Student: What is the target, and where does the binder sit?

Tutor: It is a ParB/Sulfiredoxin domain-containing protein from Actinomycetes, possibly just one domain of it. The binder, a nanobody, is modelled against a patch of helices and loops bearing aromatic and charged side chains. All structures and outcomes here are computed predictions, untested by experiment.

Student: The target sequence is: MLTVVQVLGMSSEDEMVSCFLSGELSSQRFGQNLRSHLAAAGQAEQLLTHPDLSDAGANFARRALLAATRGYGENRDLFENFPPEVTWTRALLSADEAASVRYLEYSYWVELSGGSRRPTDAAARIKAGLRAFDVSNEPFVDAAQALIRGERFPPLILVGEKQDNLVCLEGHLRLTAYAIVGFPTDIECLIGTAPTMGRWAQ

The starting nanobody, numbered sequentially along its chain, is: QVQLQESGGGLVQPGGSLRLSCAASGSTFGALDLGWYRQPPGKQREWVATINYRGDTKYADSVKGRFAISRDNAKNTVYLQMNDLKPEDTAVYYCNAKLMYSASWGQGTQVTVSS

The two are predicted to dock like this:
């Protein structure tokens, strides 16, 4: 039986939003759209790359960006049925704990993992050359190669009703890349808990 | 990015039926989780039904037994068959699609149930 995750300290909604957007800024899929929103708002990329979490104006600007791009706080898109009050903590995952994280319950991730929503099963299928819905696995392979070259990834963002049975909110690509390379120890994450998180994190 | 277009709304008397359609483009349809939502006049948007890639369906309690969601992957279309319509089903109905990390919405189609 795996132990509970190693808690490093309290985190916050502002830290989670900052980490989420920072991860998306480096993404080929989302980065260009996010930069367009920054430019339209007259905001520098340093809002996301060098966040000052003590700056309430900057925190508001980041929340507004996540609302505009992903529906945060607006009960739409990715954040449909996301609880309004979430307790955030900073933690480290062991390899076994990271392997126990489930993808969110969208068809792509269910099919990629063969139904289990487990990153280990997804990694095995990727290595076997299987492609969920004929979607390329190249982004996972590229991310795994980046890990092998020594790149460090931002914290995963994980949620649950409690600090077990966690579901990935942000970092599915990174989680899968970790599984491909065999899960390093001490993977950094933010964990959000709320009693009603099961409505989102099924 | 997924683009969605609803059709099939209209005016119907109580007890009547309508079939809504939603055509999807711009992504692999088979990978989509599809759903219907509605926004009654003066109220917040509420969930109606969902269908995943395997064809498993879920329904809001208020529509169970009256509404049926289905998908036709060959036509890239999701349907909502609405039977035994009631005045409280009056709403703008929205199609929803989820792919990997993203969700998309159609523009909506009006359903009015009026005696």
């Amino acid at each position: 039986m795996l132990t509970v995750v190693q808690v490093l300290g309290m985190s916050s909604e502002d830290e989670m939003v900052s980490c989420f957007l920072s991860g998306e800024l480096s993404s080929q899929r989302f980065g260009q759209n996010l930069r367009s929103h920054l430019a339209a708002a007259g905001q520098a990329e340093q809002l996301l790359t060098h966040p000052d979490l003590s700056d309430a104006g900057a925190n508001f600007a980041r929340r507004a960006l996540l609302a505009a791009t992903r529906g945060y706080g607006e009960n739409r898109d990715l954040f449909e049925n996301f609880p309004p009050e979430v307790t955030w903590t900073r933690a480290l995952l062991s390899a076994d704990e990271a392997a126990s994280v489930r993808y969110l319950e969208y068809s792509y991730w269910v099919e990629l993992s063969g139904g289990s929503r487990r990153p280990t099963d997804a990694a095995a299928r990727i290595k076997a050359g299987l492609r969920a819905f004929d979607v390329s696995n190249e982004p996972f392979v590229d991310a795994a190669q980046a890990l092998i070259r020594g790149e460090r990834f931002p914290p995963l963002i994980l949620v649950g009703e409690k600090q077990d049975n966690l579901v990935c909110l942000e970092g599915h690509l990174r989680l899968t890349a970790y599984a491909i390379v065999g899960f390093p120890t001490d993977i950094e994450c933010l964990i959000g808990t709320a009693p009603t998180m099961g409505r989102w994190a099924q | 990015q997924v683009q969605l277009q609803e059709s099939g709304g209209g005016l119907v008397q109580p007890g009547g039926s309508l079939r809504l359609s939603c055509a999807a483009s711009g992504s692999t349809f088979g990978a989509l989780d599809l759903g219907w939502y509605r926004q009654p006049p003066g109220k917040q948007r509420e969930w109606v039904a969902t269908i995943n890639y395997r064809g498993d369906t879920k329904y809001a309690d208020s529509v169970k037994g009256r509404f049926a969601i289905s998908r036709d992957n060959a036509k890239n279309t999701v349907y909502l068959q609405m039977n035994d319509l009631k005045p409280e089903d009056t709403a703008v109905y929205y199609c929803n699609a989820k792919l990997m990390y993203s969700a998309s919405w159609g523009q909506g189609t009006q359903v009015t149930v009026s005696s």

Is weaker binding predicted from changing the binder's methionine 100 to leucine?

Tutor: Yes, much weaker binding is predicted. Met100, in CDR3, rests against the target's Tyr108, and its backbone hydrogen-bonds to Trp109. With leucine, no reliable pose emerges. Perhaps a branched side chain fits badly where a slender, flexible one lies comfortably.

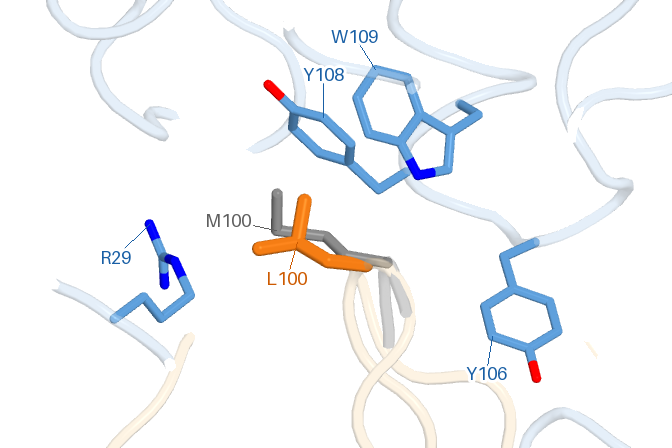
Methionine 100 to leucine near the target's Tyr108 and Trp109, with the old side chain gray, the new one orange and target residues blue. These views use one predicted model apiece and draw its polar contacts as dashes; the description keeps to bonds found in a majority of the models.

Student: After changing tyrosine 53 to lysine, does the nanobody bind more or less avidly?

Tutor: Far less avidly, the prediction says. This CDR2 tyrosine lies against the target's Ser107, Glu111 and Phe133, hydrogen-bonding to Glu111 and, through its backbone, to Ser107. The lysine candidate cannot be placed with confidence. Lysine could in principle pair with Glu111, but that apparently cannot replace the ring.

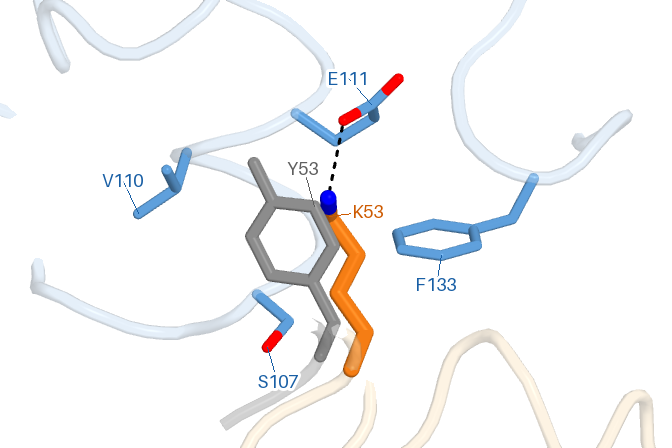
Tyrosine 53 to lysine, with the target's Ser107, Glu111 and Phe133.

Student: Describe what changing tyrosine 53 to tryptophan does to predicted affinity.

Tutor: Predicted affinity falls, and again the pose is uncertain. Tryptophan is aromatic, but it is bulkier and lacks the hydroxyl, so an aromatic ring alone seems insufficient.

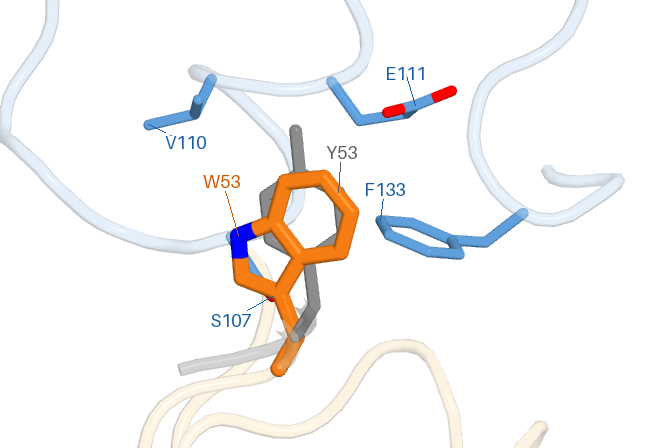
Tyrosine 53 to tryptophan, with the target's Val110, Glu111 and Phe133.

Student: Is serine 102 to isoleucine better than the baseline, worse, or the same?

Tutor: Worse, as predicted here. Ser102, in CDR3, only grazes the target's Arg70 and Tyr106. Isoleucine gains packing on Phe30, but the binder's Met100 loses its backbone hydrogen bond to Trp109. The extra bulk may nudge the loop out of place.

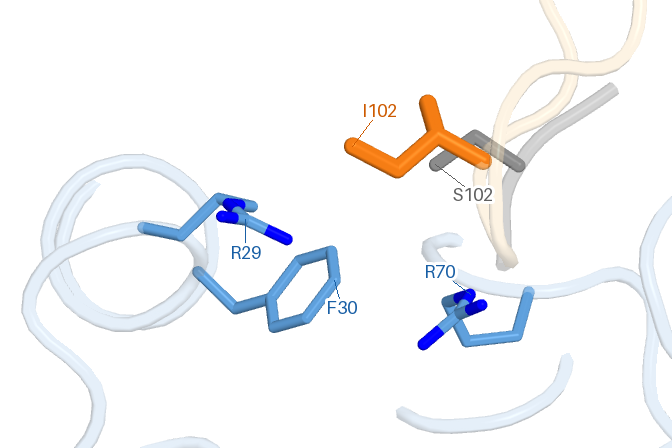
Serine 102 to isoleucine, near the target's Arg29, Phe30 and Arg70.

Student: What does leucine 99 to isoleucine do to the strength of the complex?

Tutor: It is expected to weaken it. Both side chains make only glancing contact from CDR3, but their neighbours are affected. The binder's Ala31 gains a backbone hydrogen bond to the target's Ser107, while Asp33 loses a bond to that serine and Met100 loses its bond to Trp109. Branching next to the backbone may distort the loop.

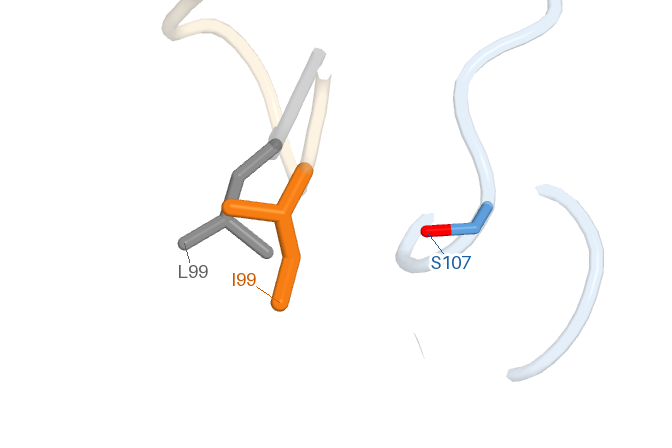
Leucine 99 to isoleucine, beside the target's Ser107.

Student: Is the candidate with lysine 98 changed to glutamine predicted to bind less well than the baseline?

Tutor: Yes, a large loss is expected. Lys98, in CDR3, forms a salt bridge with the target's Glu80 and leans on Tyr106. Glutamine is shorter and neutral, so it cannot supply that charge pairing, and the candidate has no dependable pose.

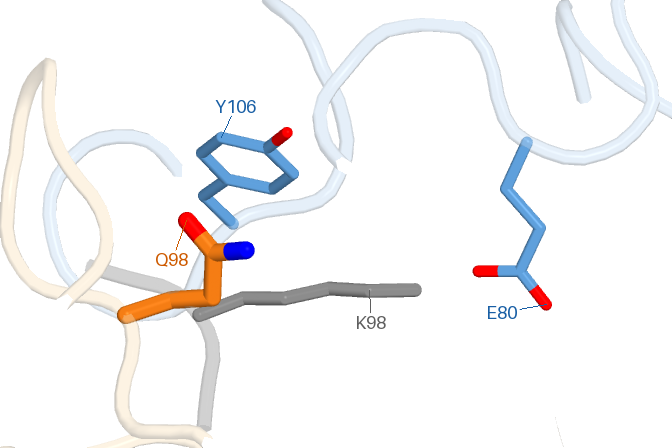
Lysine 98 to glutamine, with the target's Glu80 and Tyr106.

Student: With glycine 30 to valine, is binding more or less avid?

Tutor: Apparently neither; predicted binding looks about the same. Either residue at this CDR1 position just brushes the target's Phe133, so the added carbons seem to find little to grip. The baseline keeps glycine.

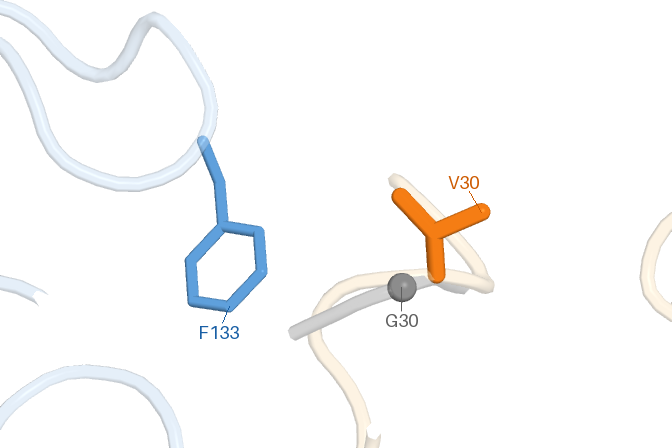
Glycine 30 to valine, near the target's Phe133.

Student: How does predicted affinity respond to changing aspartate 33 to isoleucine?

Tutor: It falls sharply. Asp33, in CDR1, sits against the target's Tyr106 and Ser107 and hydrogen-bonds to both the side chain and backbone of that serine. Isoleucine's side chain can make neither bond, which probably explains why no convincing pose remains.

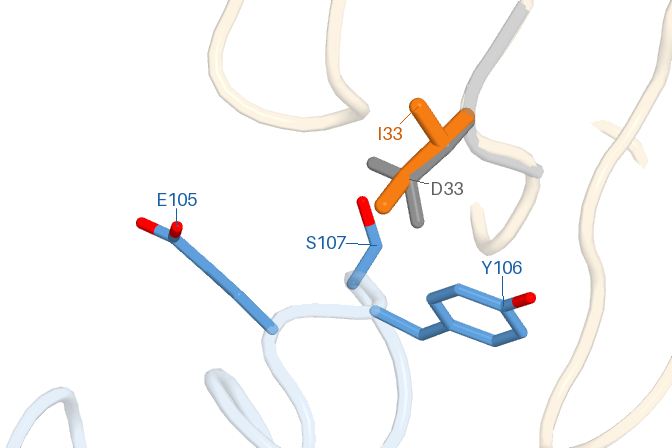
Aspartate 33 to isoleucine, laid onto the earlier design's pose beside the target's Tyr106 and Ser107.

Student: Does serine 102 to aspartate come out better, worse, or the same?

Tutor: Better in the prediction, and it becomes the baseline. Aspartate packs on the target's Phe30, as isoleucine does, but without costing Met100 its hydrogen bond. Its negative charge may also suit the nearby Arg29 and Arg70, although no salt bridge appears.

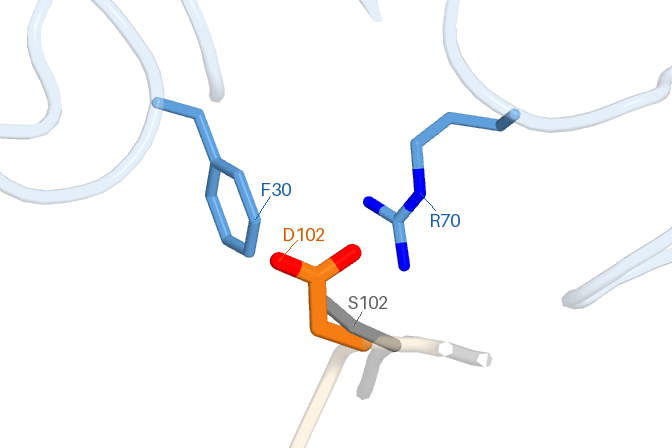
Serine 102 to aspartate, with the target's Phe30 and Arg70.

Student: What does changing that aspartate 102 to methionine do to the complex?

Tutor: It weakens the modelled complex, so aspartate stays. Methionine reaches the target's Arg29 as well as Phe30, yet touching more does not help. With both hydrophobic replacements faring poorly, I infer that charge or small size matters more here than packing.

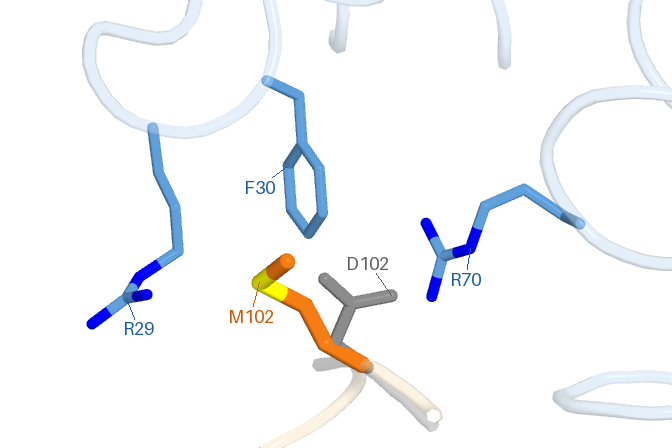
Aspartate 102 to methionine, with the target's Arg29, Phe30 and Arg70.

Student: Should one anticipate a loss from lysine 98 to leucine?

Tutor: Yes, far weaker binding is predicted, with no trustworthy pose. In this baseline Lys98 rests on the target's Tyr106, though the salt bridge to Glu80 is not evident. Since polar glutamine and greasy leucine both fall short, lysine's reach and positive charge probably still count.

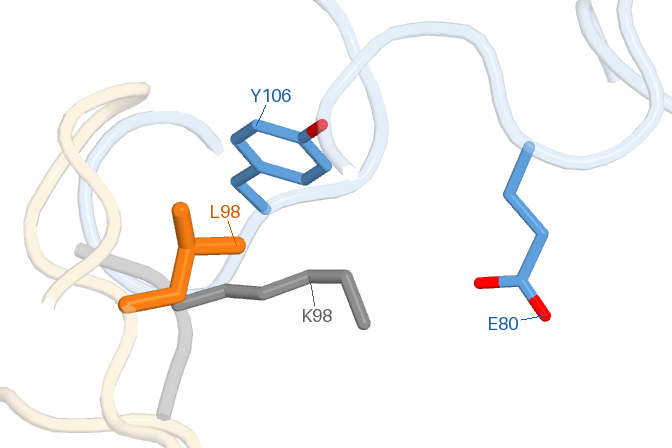
Lysine 98 to leucine, with the target's Glu80 and Tyr106.

Student: After leucine 99 to tyrosine, does the nanobody bind more or less avidly?

Tutor: Much more avidly, by prediction, and this candidate is the new baseline. Leucine skims the target's Arg29, Tyr106 and Tyr108, while tyrosine skims Tyr106 and Val135. Such light contacts do not explain the gain. The ring might steady CDR3, but that is a guess.

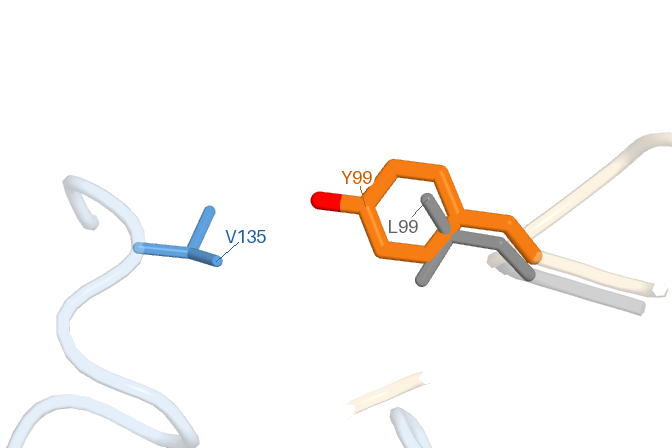
Leucine 99 to tyrosine, near the target's Val135.

Student: Describe the effect of tyrosine 101 to serine on predicted affinity.

Tutor: Predicted affinity rises, and serine is carried forward. Tyr101, in CDR3, packs against the target's Arg29, Phe30, Trp109 and His172, with a backbone hydrogen bond to Arg70. Serine gives up that packing but keeps the bond and adds a side-chain one to Arg70. The binder's Met100 also gains packing on Arg29 and Trp109, so the smaller residue may let its neighbour settle in.

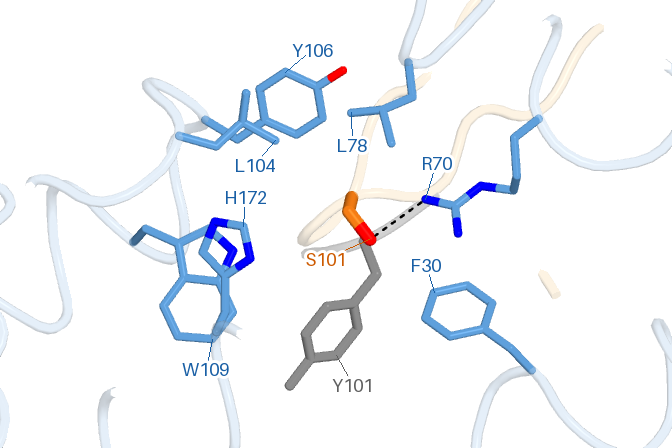
Tyrosine 101 to serine, among the target's Phe30, Arg70, Trp109 and His172.

Student: On this baseline, is tyrosine 53 to tryptophan better, worse, or the same?

Tutor: Predicted to be worse, though this time there is a pose to read. Tryptophan keeps the backbone bond to the target's Ser107 and the packing on Ser107, Glu111 and Phe133. It loses tyrosine's contact with Val110 and the hydrogen bond to Glu111, suggesting that both the hydroxyl and the ring's shape matter.

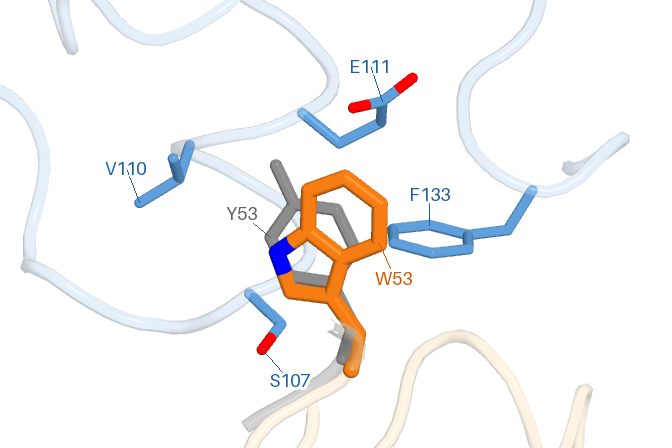
Tyrosine 53 to tryptophan, with the target's Ser107, Val110, Glu111 and Phe133.

Student: What does aspartate 33 to serine do to the strength of the complex?

Tutor: It is predicted to weaken it greatly, leaving the pose in doubt. Serine is polar, but its short side chain probably cannot reproduce aspartate's hydrogen bonds to the target's Ser107 or its packing on Tyr106.

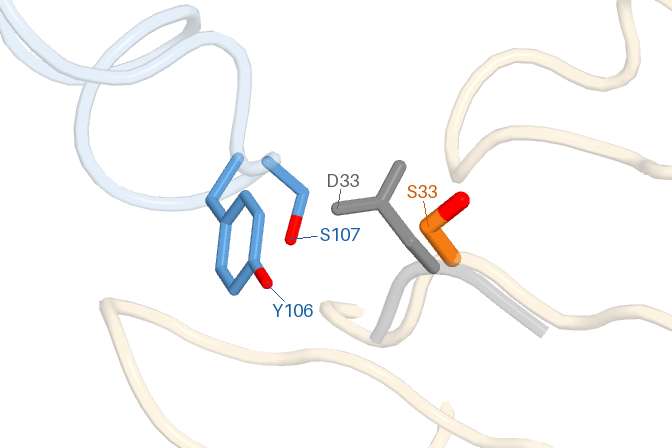
Aspartate 33 to serine, beside the target's Tyr106 and Ser107.

Student: Which design is best overall?

Tutor: The one carrying Tyr99, Ser101 and Asp102. It has a confidently modelled interface and is predicted to bind far better than the start. Its sequence is: QVQLQESGGGLVQPGGSLRLSCAASGSTFGALDLGWYRQPPGKQREWVATINYRGDTKYADSVKGRFAISRDNAKNTVYLQMNDLKPEDTAVYYCNAKYMSDASWGQGTQVTVSS

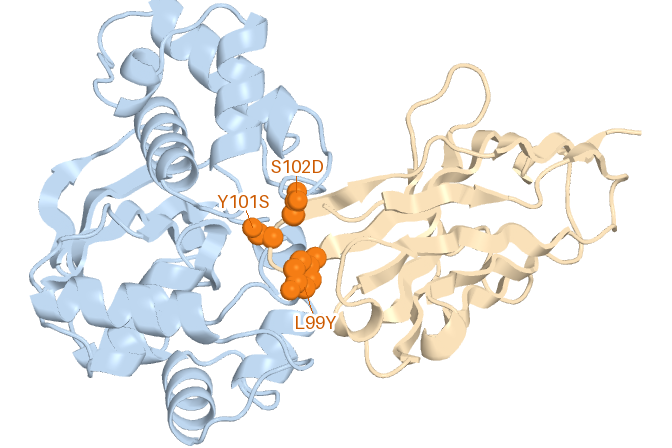
The final complex, with the target pale blue, the binder pale orange and side chains that differ from the start as orange spheres.

Student: So what does this target want from a binder?

Tutor: The predictions favor keeping the binder's Asp33 to hydrogen-bond with the target's Ser107, Tyr53 to meet Glu111 and Phe133, Lys98 to pair with Glu80, and flexible Met100 against Tyr108 and Trp109. Framework residues Tyr37 and Trp105 also hydrogen-bond to the target's Glu80 and Asp77, though neither is varied here.

Within CDR3, the predictions favor tyrosine at 99, which packs on the target's Arg29 in the final model, a small hydrogen-bonding residue at 101 facing Arg70, and aspartate at 102 beside Phe30. Position 30 appears indifferent between glycine and valine. They disfavor isoleucine at 99, leucine at 100, hydrophobic bulk at 102, lysine or tryptophan at 53, and removing the charge at 33 or 98.